The surface that this binder covers on its target, a DUF192 domain-containing protein from Spiribacter, has three main parts: a largely hydrophobic N-terminal stretch, a helix bearing an arginine, and a loop with backbone available for hydrogen bonding. The binder is a 63-residue minibinder with three helices and a C-terminal tail. All structures and outcomes here come from a structure prediction model, and real binding may differ.

Target sequence: MKRWIFRIAGGLLLAGSILLANQWLTAEPVEPPDVWQSMAVGEVQIQRPDGSSATLPVRIAQTASQRAQGMQHLPAAIIREHPIWFAFNQPQVVSWHMRNVALPLDILYIDASGRIIGREVMQPNGTGYGINAPITAALELAAGQAADYGLEVGVRLRLGR

Starting binder: DDEEKEEVLIMLTDFSLEQLEELMAMIEMEIEMGEDDLEELYALVYEYYENVKEGRPTNTYFN

Backbone model:
């Protein structure tokens, strides 16, 4: 079943991907998963069109395994405390799902200029979310928190630290 | 199968366009050497690469 993943890893380019594949095959416990714990902590600088600004602490999903892990298998309290910034190494058009996510989420789609170009509210067990435009980042928060931080289309975000 | 394809697509999102070109070349070499189960993998990598280049949906799913 994992023939291609092993063949790719055999080229030494994707040695870490074998560990990711194993993690996807197992039921996750209620404790935060190791992949989630591996995400670095950073800060998003929020610049609103009215000139106001704010900062938002985030975890950063930088690798494919971290982006695949996302908010899955987390207690609700952890989701509310730890928004996730998903970083992509180049503009891409990707989709989003809500399997194994305990609460509804706000998602903000960010283009290469750092602007929020779209948003959705995603429901547990939903799938097929996404904006049909390339993004370089997405920000996930518990539903309602985007409004609390004034995160709307046109707001400019920049990952700091 | 669809699950394996989804896992491959997720891994490919860590590759630059240059790295994707190198991966395609390596798979092509393996096919020429007689490996017969890699043609579908090559097509998947090629489709992902073209979609990224052209700004089209990659059919990659995250949370």

At the start, the binder's first and third helices lie against the target's N-terminal stretch around W4. Binder T13 and D14 meet target R67, and the tail runs alongside target V93 to H97. Each candidate adds mutations to the incumbent, the best design so far, and is compared with it. Mutations always refer to the binder.

What happens when the tip of the tail takes F62Q and N63H? The modelled interface deteriorates sharply. F62 had packed against target R67, F88, V94 and W96, while N63 hydrogen bonded to the backbone of target M71 and H97. The candidate has no reliable pose. Putting polar glutamine in a largely hydrophobic site is a plausible cause, though the histidine may contribute.

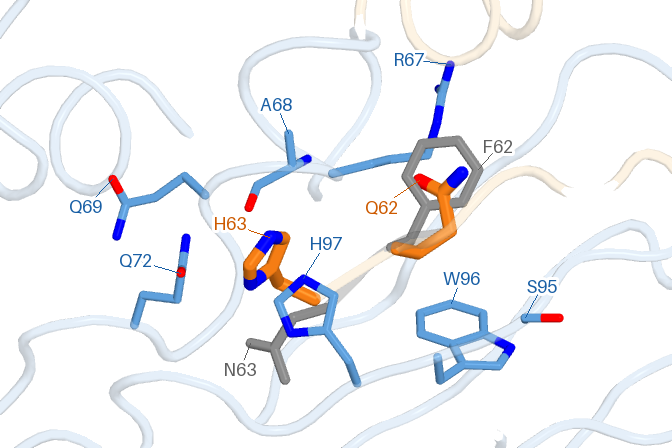
F62Q and N63H near target R67, W96 and H97, with old side chains gray, new ones orange and target residues blue. These views use one predicted model apiece and draw its polar contacts as dashes; only those that persist from model to model count as bonds in the text.

How does the first helix respond to K5R and M11F? The pair is predicted to be neutral. Binder K5 rested on target W4, which the arginine only grazes. M11 touched target I5 and I8, whereas the phenylalanine touches I8 and L20. One hydrophobic contact seems to substitute for another, and the starting design remains the incumbent.

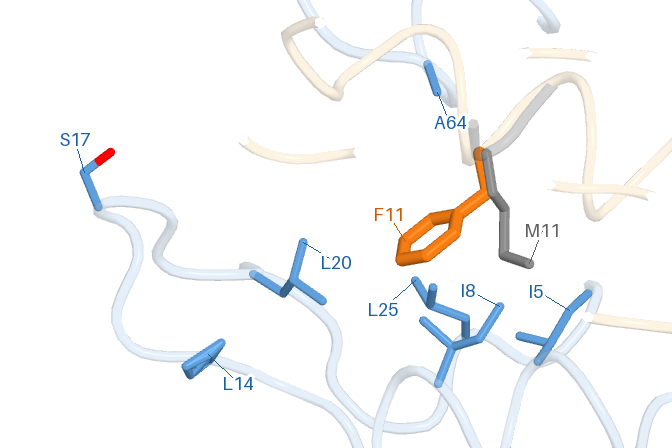
M11F with target I5, I8 and L20.

What about Y48T in the third helix, together with F62S? This candidate is far inferior by the score. Binder Y48 had hydrogen bonded to target Q92, a reach that threonine probably cannot match, and serine offers little to fill the space of the F62 ring. Again the model finds no dependable placement, and either loss could be responsible.

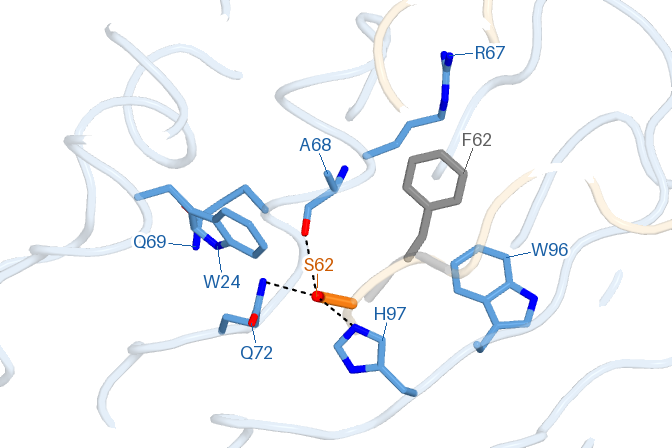
F62S with target R67, W96 and H97.

What comes of pairing M11I with T60A? The modelled interface improves, and this becomes the incumbent. Binder I11 keeps methionine's contact with target I5 and exchanges I8 for W24. A60 retains its backbone hydrogen bond to target S95, which needs no threonine hydroxyl. Nearby, binder Y61 gains packing on target W96 and H97, and F62 on A68. The tail may settle closer beside a smaller residue, but the two mutations share the credit.

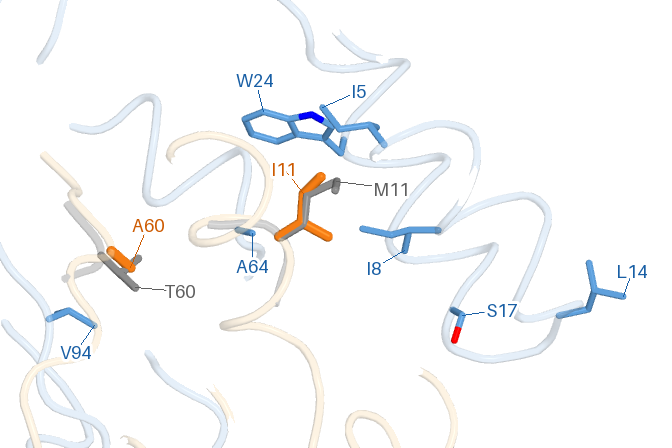
M11I and T60A with target I5, I8, W24 and V94.

Where do D14N and the reversion A60T lead? The candidate is predicted to bind much more weakly. Binder D14 formed a salt bridge with target R67, and uncharged asparagine keeps only a hydrogen bond there. T60 still pairs with the backbone of target S95, but binder Y61 loses its new packing on W96 and H97. Both the missing charge and a disturbed tail could matter.

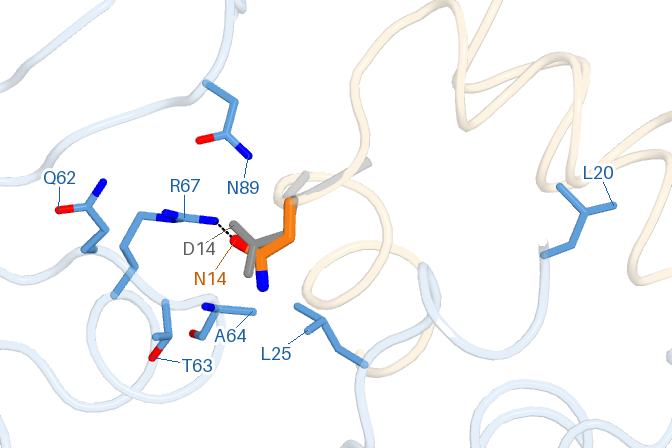
D14N with target T63, A64, R67 and N89.

How do two conservative mutations, D14E and L17V, fare? Together they are predicted to be strongly deleterious. Binder E14 preserves the contacts with target T63, A64 and N89, but loses the salt bridge to R67. Position 17 only brushes target Q90 with either side chain. The likelier explanation is that glutamate's extra carbon misplaces the charge, although the valine is not tested alone.

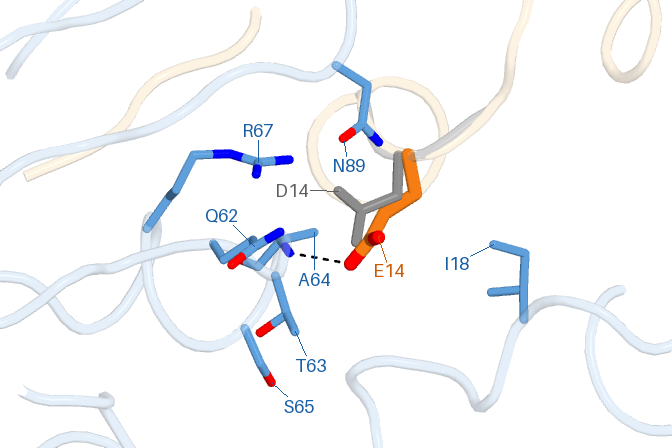
D14E with target T63, A64, R67 and N89.

What if the second helix takes two charges, L23E and M26R? The result is predicted to bind more tightly, and both mutations are carried forward. Binder L23 hardly met target L12, whereas E23 packs on target I8. R26 gives up methionine's packing on target L12 and lightly touches R7, G11 and L14. Binder I11 also picks up target I8. Long polar side chains may suit this edge of the interface, but the contacts explain the gain only in part.

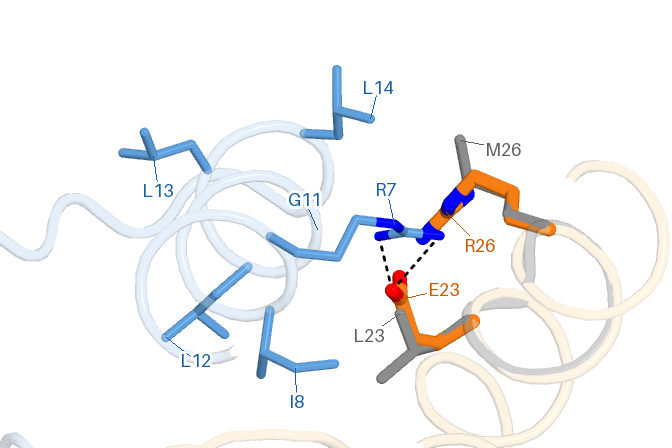
L23E and M26R with target R7, I8, G11, L12 and L14.

What is the effect of T13S with L38M? The candidate is superior by the score and becomes the incumbent. Binder S13 keeps threonine's hydrogen bonds to target R67 and Q92, while losing the packing on Q92. Binder L38 had no consistent partner in the previous incumbent, and flexible M38 lies against target R7. Binder E7 also gains a salt bridge with target R3. The hydroxyl appears sufficient at position 13, though the benefit cannot be assigned to either mutation.

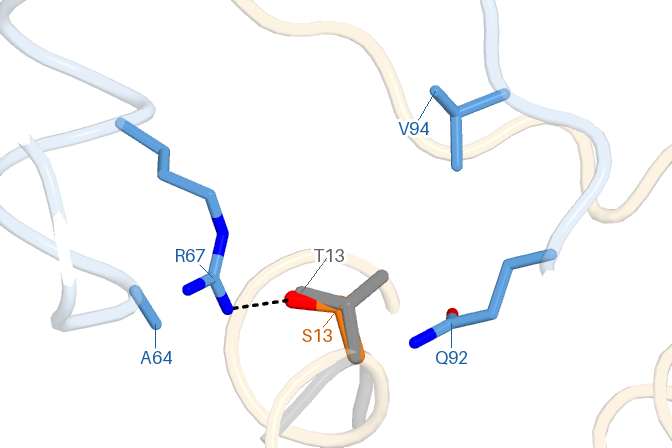
T13S with target A64, R67, Q92 and V94.

How does the new incumbent respond to L12R and A60E? Its modelled interface deteriorates severely, leaving no trustworthy pose. Binder L12 had packed on target I8, and A60 had paired with the backbone of target S95. Both become long and charged, so the candidate may spoil a hydrophobic contact, crowd the tail, or both.

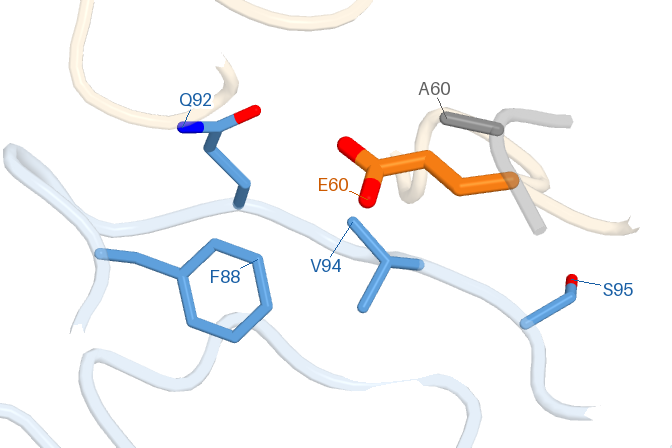
A60E, with the variant laid onto the earlier design's pose, beside target F88, Q92, V94 and S95.

What do the hydrophobic exchanges L12I and F62M do? They are predicted to weaken binding greatly. Binder I12 barely reaches target I8, where leucine packed. M62 touches the same residues as phenylalanine, target R67, F88, V94 and W96, and keeps the backbone hydrogen bonds. A flexible chain may fill this site less well than a flat ring, a difference that a list of neighbours would miss.

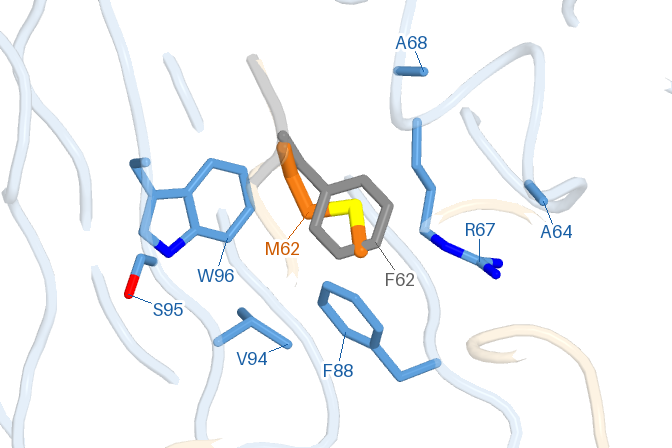
F62M with target R67, F88, V94 and W96.

What follows from E6R and V8A in the first helix? The score is essentially unchanged, so the incumbent stays. Binder R6 loses glutamate's salt bridge with target R99. A8 only skims target W4, where valine packed, while binder K5 gains contact with that tryptophan. Neither original contact appears essential.

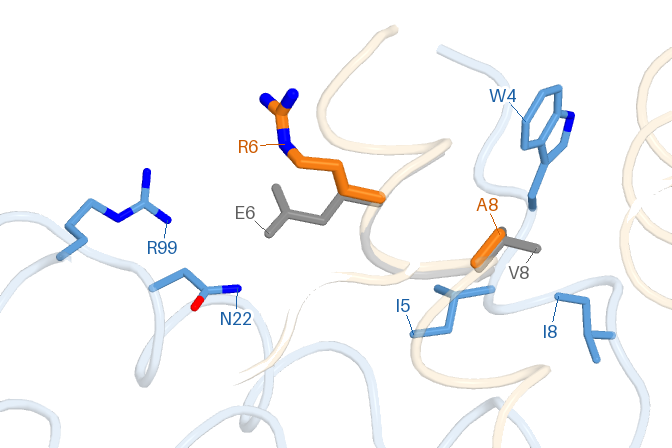
E6R and V8A with target W4, I8 and R99.

And S13N combined with A60D? This pair is predicted to be highly deleterious. The model cannot place the candidate with confidence, so the fate of binder S13's bonds to target R67 and Q92, and A60's bond to S95, is unknown. Both side chains grow, which may crowd the site. A second acidic residue at position 60 casts suspicion on that substitution without isolating it.

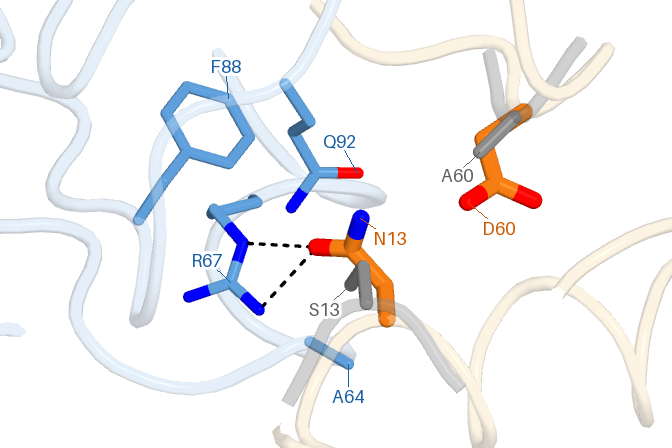
S13N and A60D with target R67, F88 and Q92.

What happens when F62M is paired with E23D? The candidate is far inferior by the score. Binder E23 packed on target I8 and hydrogen bonded to the backbone of A9, and the shorter aspartate does neither, merely grazing target L12. M62 again keeps phenylalanine's neighbours. New salt bridges from binder E30 to target R7 and binder D37 to target R3 evidently do not compensate.

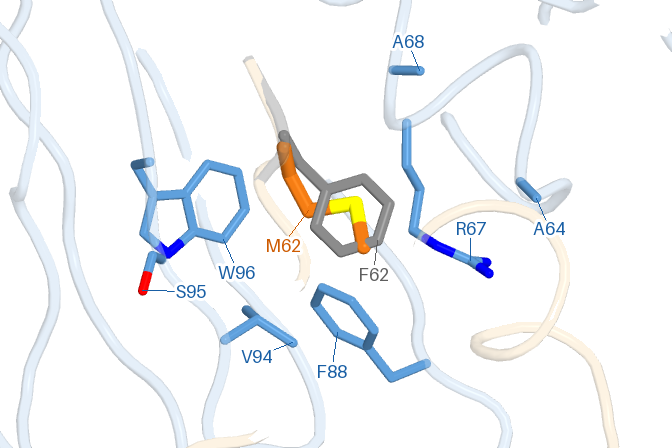
F62M with target A64, R67, F88, V94 and W96.

How do E6Q and P57K compare with the incumbent? They are predicted to leave binding about the same and are not kept. Binder Q6 loses the salt bridge with target R99, again without an evident penalty. K57 retains proline's packing on target V93 and extends to N132, suggesting that this part of the tail has room for a longer side chain.

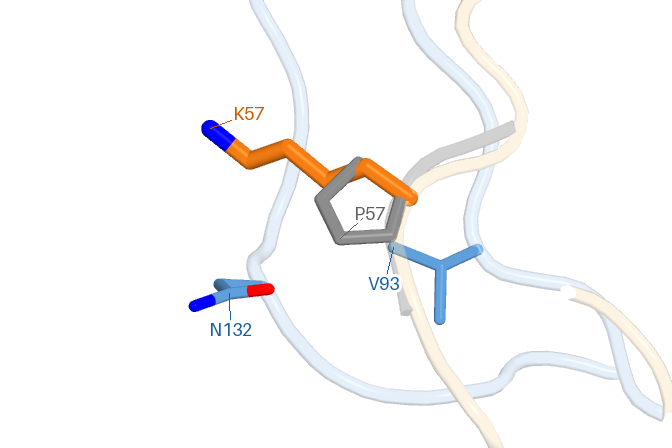
P57K with target V93 and N132.

What results from the reversion S13T alongside Y61I? The modelled interface deteriorates markedly. Binder T13 keeps its hydrogen bonds and recovers packing on target Q92. I61 still touches target S95, W96 and H97, but does not reach G128 as tyrosine did. Because threonine at 13 served in earlier incumbents, the lost ring is the stronger suspect, though the reversion may add to the cost.

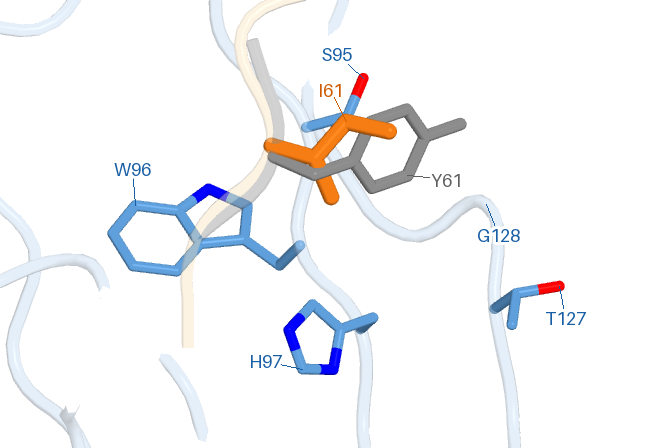
Y61I with target S95, W96, H97 and G128.

What does E23D do in the company of Y48M? The candidate is predicted to bind far more weakly. Binder D23 packs on target L12 in place of glutamate's contacts with I8 and A9. M48 lacks the hydroxyl that bonded to target Q92 and finds no stable partner. The pose shifts and binder E4 loses its hold on target R3 and W4, so the two polar contacts may help position the whole binder.

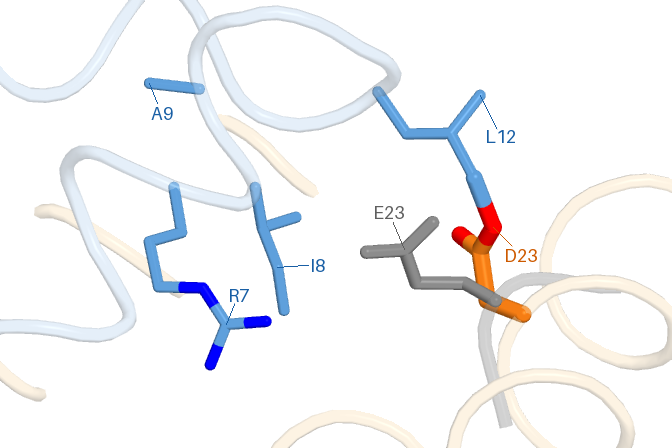
E23D with target R7, I8, A9 and L12.

What about the larger side chains of E6W and V8M? They are predicted to be neutral, and the incumbent stands. Binder W6 trades the salt bridge with target R99 for packing on H97 and R99. M8 adds target I5 and I8 to valine's contact with W4, while binder I11 loses target I8. Extra bulk here seems to redistribute contacts without a net gain.

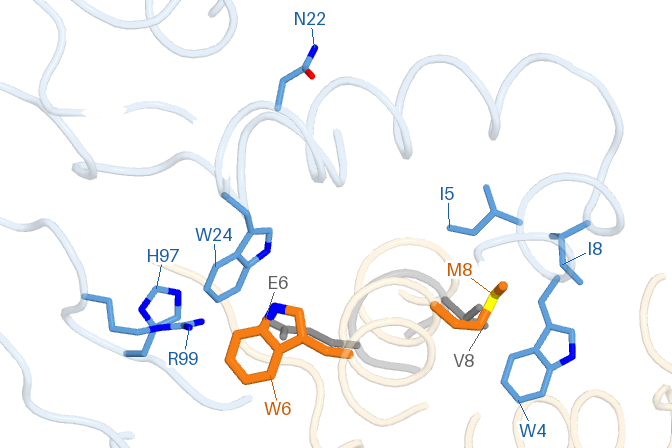
E6W and V8M with target W4, I5, I8, H97 and R99.

The best design overall carries M11I, T13S, L23E, M26R, L38M and T60A. It is far superior to the starting design by the score, and its interface is predicted with confidence.

Final binder: DDEEKEEVLIILSDFSLEQLEEEMARIEMEIEMGEDDMEELYALVYEYYENVKEGRPTNAYFN

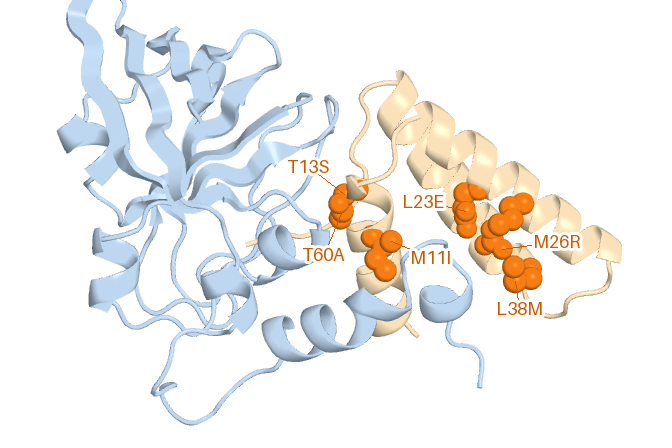
The final complex, with the target pale blue, the binder pale orange and the side chains that differ from the start as orange spheres.

What does this target want from a binder? Since every candidate changes two positions, the preferences are inferences. The predictions favor a tail whose backbone pairs with target V93, S95 and H97, with a small alanine at binder position 60, tyrosine at 61, and phenylalanine at 62 against target R67, F88, V94 and W96. They also favor aspartate at binder position 14 for the salt bridge to target R67, a small hydroxyl side chain at 13, and tyrosine at 48 to reach target Q92.

Along the target's N-terminal stretch, the favored binder has hydrophobic I11 and L12, a glutamate at 23 long enough to reach the backbone of target A9, and R26 and M38 beside target R7. Binder positions 5, 6, 8 and 57 appear tolerant, with little predicted gain from the substitutions tried. The predictions argue against removing the aromatic rings at binder positions 48, 61 and 62, placing an acid at 60, shortening the glutamate at 23, or changing the charge or length of the aspartate at 14.